Biochemist: The target is bacterial Cas2, a CRISPR-associated endoribonuclease. What kind of site are we looking at?

Structural biologist: A mostly helical surface, where hydrophobic side chains lie among charged ones, several of them arginines. Every structure and outcome we discuss is computed, and none is measured.

Biochemist: The target sequence is: MKKVTVLVCYDVQVTDADGPRRLRRIARACKDHGVRVQYSVFECVLEPKDWVVLRARLLTELDDSCDSLRFYFLSEDVAKKTEHHGARVPLDVEGPLIV

The binder is a nanobody, which starts as: QVQLVESGGGMVQPGGSLRLSCAASGFTFPPLAMSWVRRAPGKGPEWVSDIIWETGKTWYADSVKGRFTISRDNAKNTLYLQMNSLKPEDTALYYCARVDEPYDTYKLHWGQGTQVTVSS

Numbering runs sequentially along each chain, with no antibody scheme. Each mutant is compared with the parent, the best design so far. What do the binder swaps D50E/A97F do?

Structural biologist: They are expected to reduce affinity, so the starting design remains the parent. Asp50 in CDR2 forms a salt bridge with target Arg55 and rests against target Leu59, while Ala97 in CDR3 only grazes target Val52. Both replacements are larger and may crowd the interface, but the mutant cannot be placed reliably enough to tell.

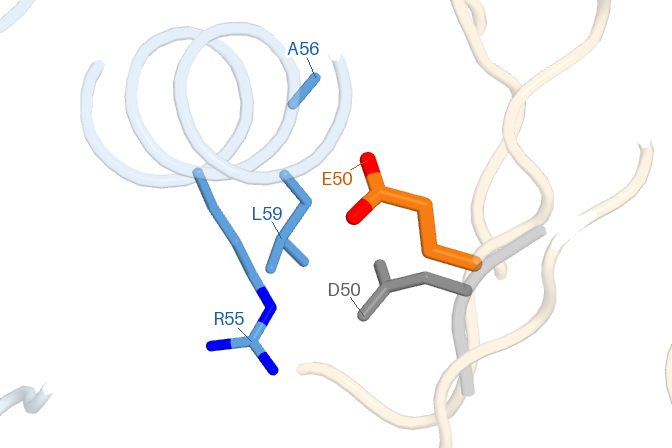
D50E beside target Arg55, Ala56 and Leu59, with the old side chain gray, the new one orange and target residues blue. Each close-up shows one of several predicted models, with close polar atoms joined by dashes; the text counts only contacts that most of the models share.

Biochemist: What about V99L/L108G, both in CDR3?

Structural biologist: That pair is expected to reduce affinity sharply. In the parent, Val99 sits against target Val53 and Ala56, and Leu108 covers target Lys49, Val52 and Val53. Adding bulk at one spot while removing a side chain at another could spoil the fit, though there is no dependable pose to show it.

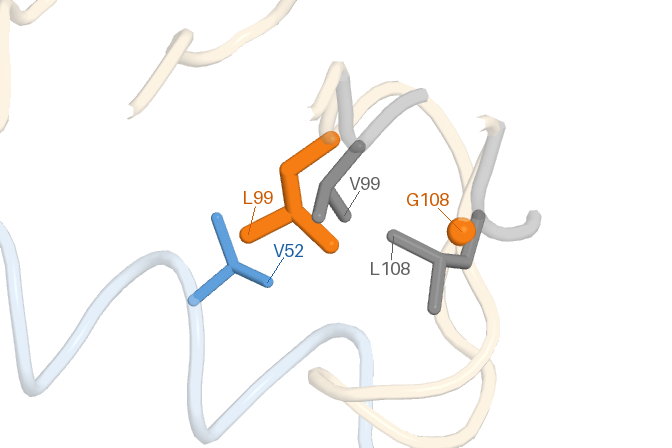
V99L/L108G near target Val52, with the parent laid onto the new pose.

Biochemist: And A33W/K57N?

Structural biologist: A large drop in affinity is expected. Ala33 in CDR1 meets target Ala56, where tryptophan may not fit. Lys57 in CDR2 hydrogen-bonds to the backbone of target Leu59 and lies against target Asp64, a reach asparagine may lack. The mutant's placement is uncertain, and either swap could be responsible.

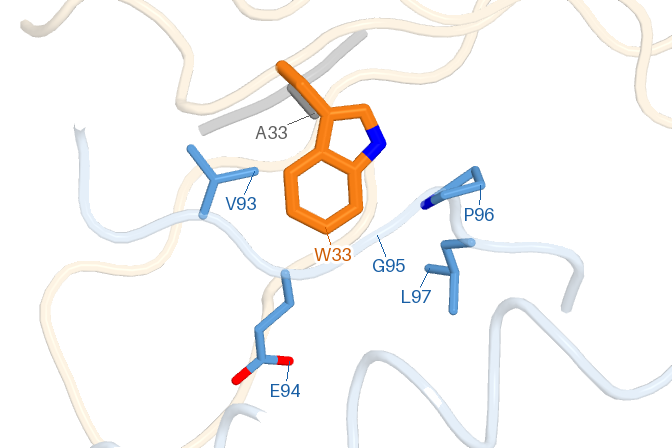
A33W with target Val93, Glu94, Gly95, Pro96 and Leu97, the parent overlaid on the new pose.

Biochemist: How does F29S/T105S fare?

Structural biologist: Expected affinity is about unchanged, and the parent stays. Neither position 29 in CDR1 nor position 105 in CDR3 holds a steady contact with the target, before or after. Binder Val99 loses its contact with target Val53, at no evident cost.

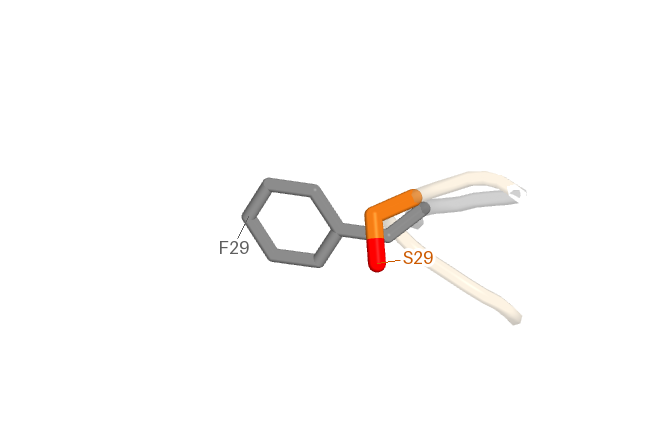
F29S, with no target residue close enough to draw.

Biochemist: What happens with K57L/L108T?

Structural biologist: It is expected to reduce affinity greatly. Leucine at binder position 57 cannot donate lysine's side-chain hydrogen bond to the target backbone, and threonine offers less hydrophobic surface than binder Leu108. No trustworthy pose emerges, so these are only possible causes.

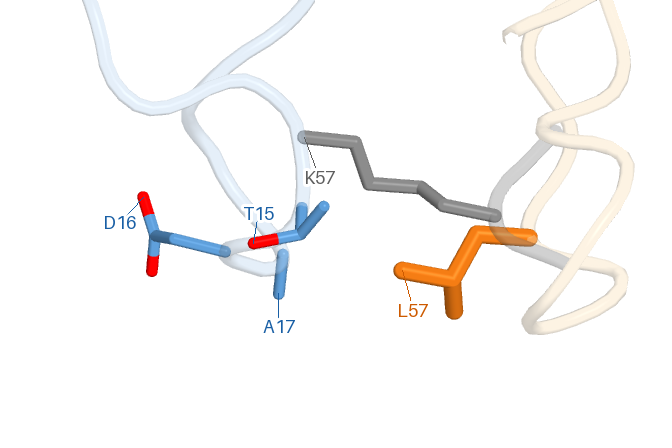
K57L with target Thr15, Asp16 and Ala17, the parent superimposed on the new pose.

Biochemist: And K57R/K107S?

Structural biologist: This mutant is expected to enhance affinity, and it becomes the parent. Binder Arg57 keeps the hydrogen bond to the backbone of target Leu59, adds one to the backbone of target Leu62, and forms a salt bridge with target Asp64. Arginine's broad, charged tip suits such a cluster of oxygens. Elsewhere, binder Tyr106 gains a hydrogen bond to the target's own Arg57. Position 107 in CDR3 has no steady contact either way, so K57R is the more visible explanation, but its effect is not isolated.

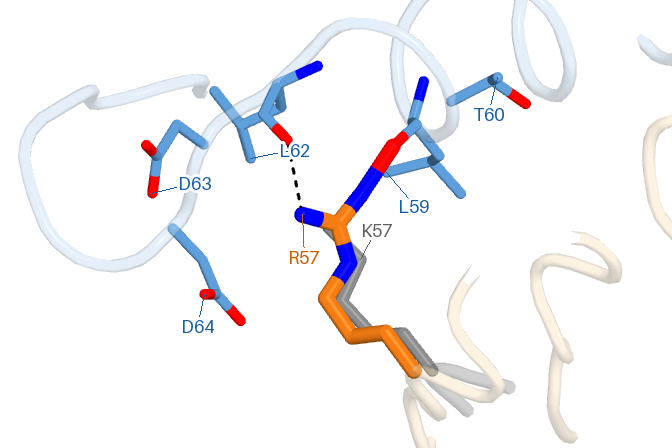
K57R beside target Leu59, Thr60, Leu62, Asp63 and Asp64.

Biochemist: What does Y106E do in CDR3?

Structural biologist: The swap is expected to reduce affinity and is not kept. Binder Tyr106 lies against target Val53 and Arg57, hydrogen-bonding to the latter. Glutamate might seem a natural partner for that arginine, yet it makes no lasting contact, which suggests the ring's packing matters. Binder Leu32, Asp50 and Trp59 also lose their packing against target Ala56, Leu59 and Arg55, respectively.

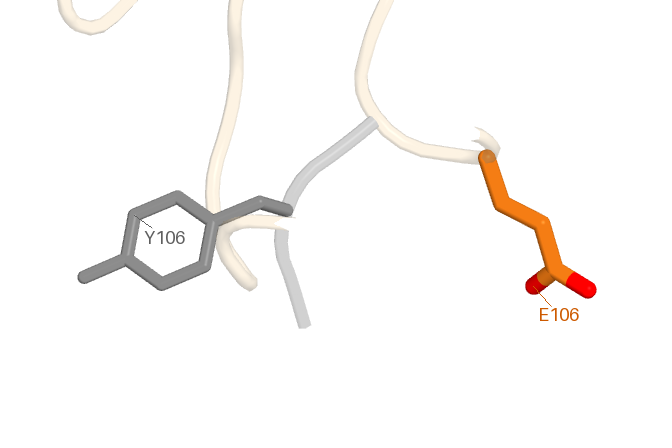
Y106E, with the parent laid onto the new pose and no target residue near enough to draw.

Biochemist: How about E101P/Y106T?

Structural biologist: Reduced affinity is expected here too. Proline removes the salt bridge from Glu101 in CDR3 to target Arg25, and threonine keeps none of the tyrosine's contacts. The binder shifts, its Leu32, Trp47 and Leu108 parting from target Ala56, Trp51 and Val52, respectively. The cost cannot be divided between the swaps.

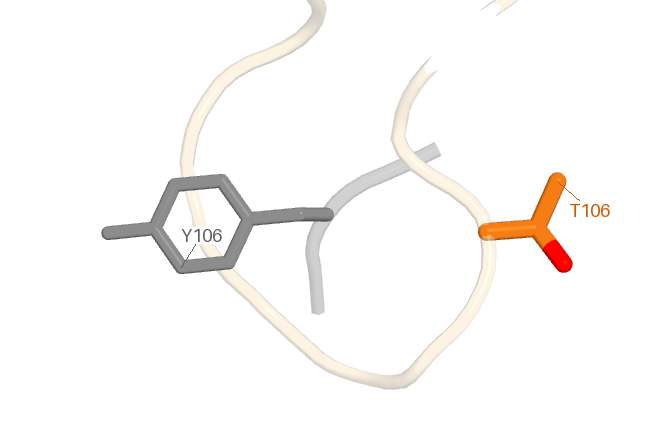
Y106T, with the parent overlaid on the new pose and no target residue within drawing range.

Biochemist: And Y106D on its own?

Structural biologist: It is expected to reduce affinity severely. Aspartate is short and charged, and probably cannot span target Val53 and Arg57 as the ring does. That fits the glutamate result, although this mutant gives no reliable pose to inspect.

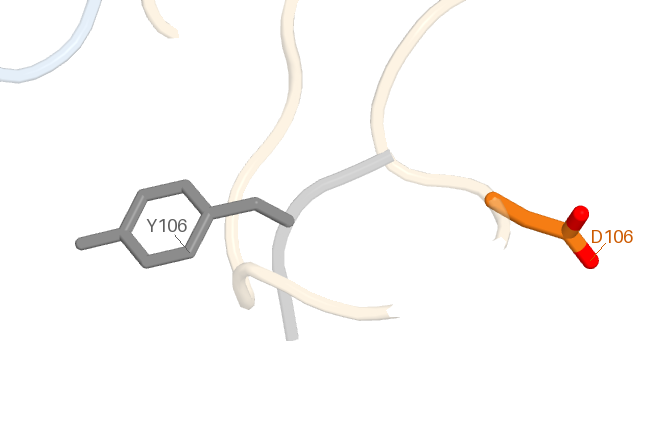
Y106D, with the parent superimposed on the new pose and no target residue close enough to show.

Biochemist: What comes of E54S/P102D?

Structural biologist: Together they are expected to enhance affinity, and both pass into the new parent. Neither position 54 in CDR2 nor position 102 in CDR3 steadily touches the target, before or after. Binder Leu32 regains a contact with target Arg57 that it has in the starting design, but the contacts do not really explain the gain.

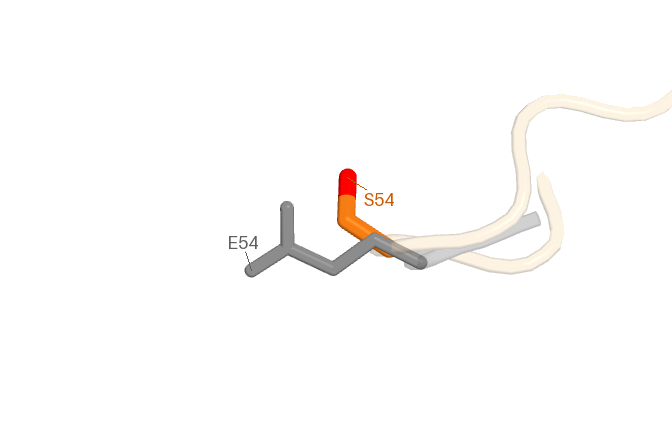
E54S, with no target residue near enough to draw.

Biochemist: What about L108S?

Structural biologist: Serine is expected to enhance affinity, making this mutant the parent. Binder Leu108 leans on target Lys49 and Val52, whereas Ser108 hydrogen-bonds to the backbone of that lysine. Binder Trp110 now reaches target Lys49 too, and binder Ala33 again meets target Ala56. A small hydroxyl-bearing side chain may let the surfaces settle together. Glycine lacks the hydroxyl and threonine is branched, but both come with a second swap, so their mutants do not test this cleanly.

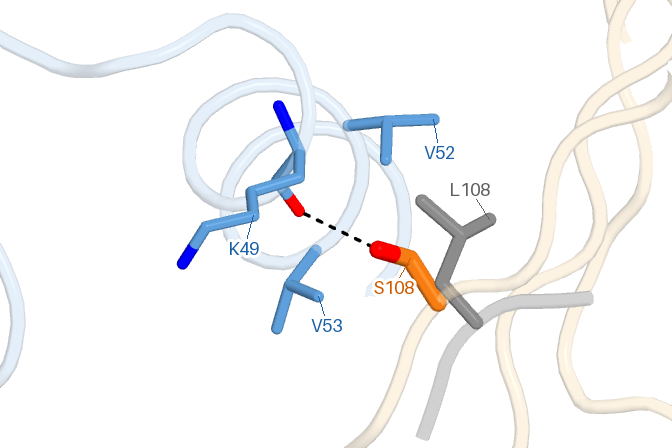
L108S beside target Lys49, Val52 and Val53.

Biochemist: And R57W in the binder?

Structural biologist: That is expected to reduce affinity by a wide margin, so arginine stays. Tryptophan cannot form the salt bridge with target Asp64 and is unlikely to reproduce the hydrogen bonds to the backbone of target Leu59 and Leu62. Its own contacts are uncertain, but bulk alone seems a poor substitute for a flexible, positive side chain.

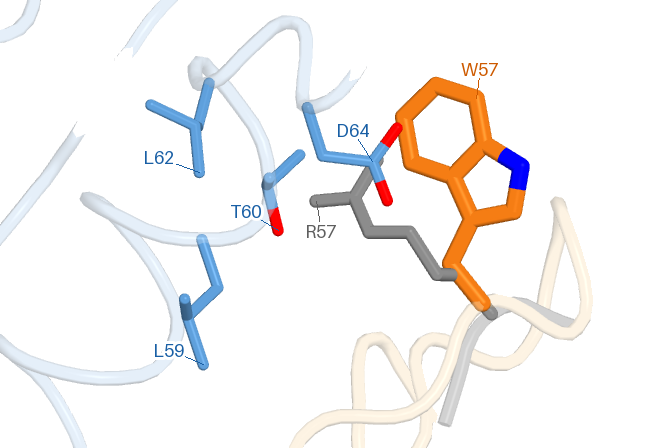
R57W with target Leu59, Thr60, Leu62 and Asp64.

Biochemist: How does S35Y/I52N compare?

Structural biologist: Expected affinity falls steeply. Ser35 in CDR1 just brushes target Val52, and Ile52 in CDR2 nestles against target Leu59 and Thr60. Tyrosine may crowd the first spot, and asparagine may be too polar for the second. Without a credible pose, neither idea can be checked.

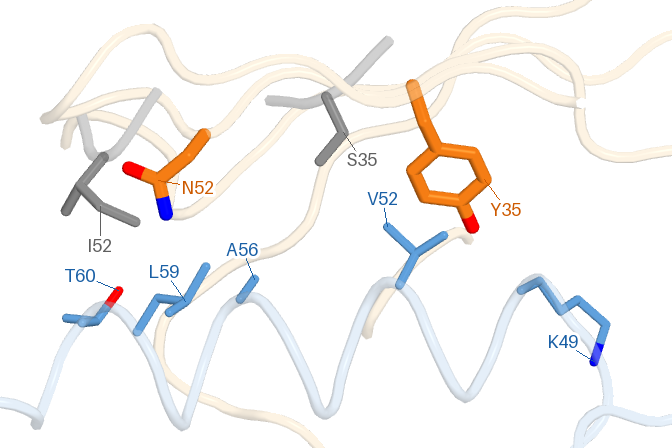
S35Y/I52N with target Lys49, Val52, Ala56, Leu59 and Thr60.

Biochemist: What about S35D/S107Y?

Structural biologist: The pair is expected to reduce affinity strongly. In the parent, Ser35 and Ser107 only skim target Val52 and Val53, respectively. A charge beside that hydrophobic patch could be costly, as could a bulky ring, but the mutant's position on the target is unresolved.

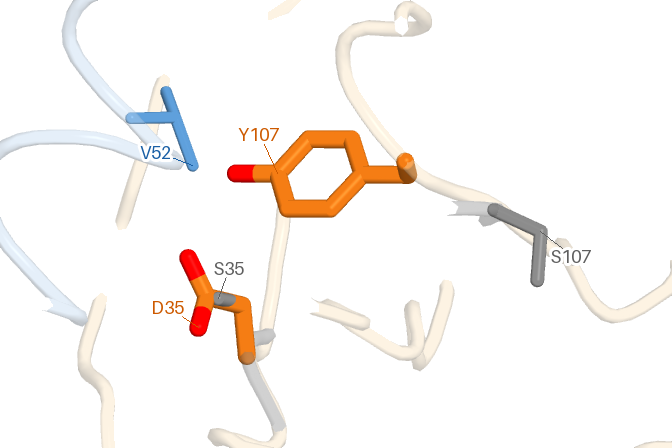
S35D/S107Y near target Val52, with the parent laid onto the new pose.

Biochemist: And S35M/Y106D?

Structural biologist: Again, a large reduction in affinity is expected. Binder Met35 grazes target Val52 much as serine does, while Asp106 loses the ring's contacts with target Val53 and Arg57. The binder moves, and its Leu32, Ala33 and Trp47 let go of target Arg57, Ala56 and Trp51, respectively. Its Trp59 and Tyr103 pick up target Leu59 and Lys49, and its Glu101 forms a salt bridge with target Arg57, apparently without compensating. Y106D alone is very damaging in an earlier parent, so methionine need not be to blame.

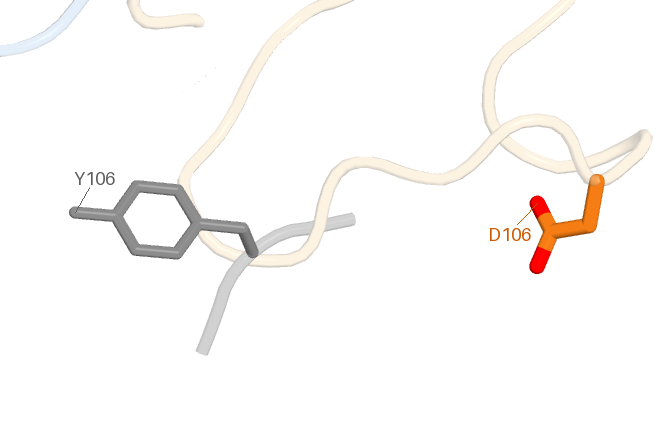
Y106D, with the parent overlaid on the new pose and no target residue close enough to draw.

Biochemist: What does L32N/D50N do?

Structural biologist: It is expected to reduce affinity drastically, and the parent stands. Leu32 in CDR1 fits against target Ala56, Arg57 and Thr60, and binder Asp50 pairs with target Arg55. The asparagines take away hydrophobic surface and a negative charge. Either loss could matter, and the new contacts cannot be assigned with confidence.

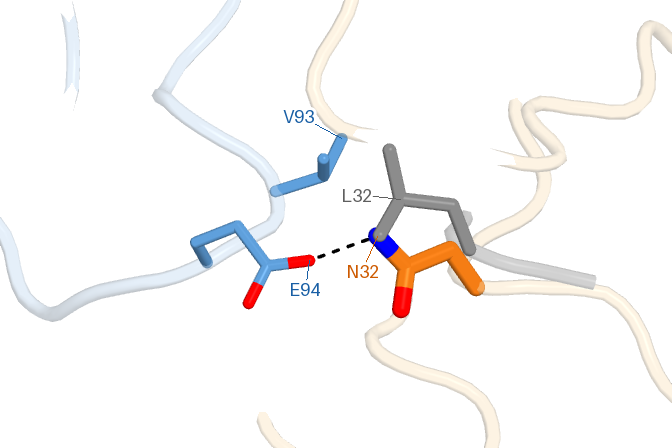
L32N with target Val93 and Glu94, the parent superimposed on the new pose.

Biochemist: Which design comes out best overall?

Structural biologist: The one carrying E54S/K57R/P102D/K107S/L108S. Together these swaps are expected to enhance affinity greatly over the start, though confidence in the predicted interface is moderate.

Its sequence is: QVQLVESGGGMVQPGGSLRLSCAASGFTFPPLAMSWVRRAPGKGPEWVSDIIWSTGRTWYADSVKGRFTISRDNAKNTLYLQMNSLKPEDTALYYCARVDEDYDTYSSHWGQGTQVTVSS

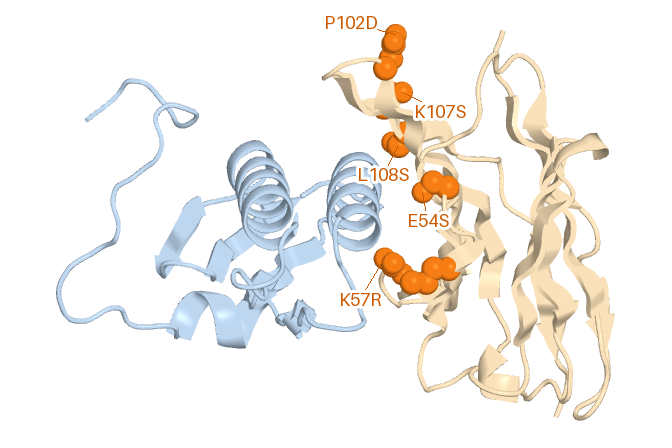
The whole final complex, with the target pale blue, the binder pale orange and side chains that differ from the start as orange spheres.

Biochemist: So what does this target want from a binder?

Structural biologist: The predictions favor hydrophobic cover over the target helix bearing Val52, Val53, Ala56 and Leu59, supplied by binder Leu32, Ala33, Ile52, Val99 and Tyr106, with framework Trp47 and Trp110. Around it they favor matched charges: binder Asp50 with target Arg55, binder Glu101 with target Arg25, and binder Arg57 with target Asp64.

Single swaps give the clearest preferences in the binder: tyrosine over an acid at 106, arginine over tryptophan at 57, and a small serine that bonds to the target backbone over leucine at 108. Paired swaps argue more tentatively against bulk at 33, 35 and 97, charge at 35, polar replacements at 32 and 52, and disturbing the salt bridges at 50 and 101.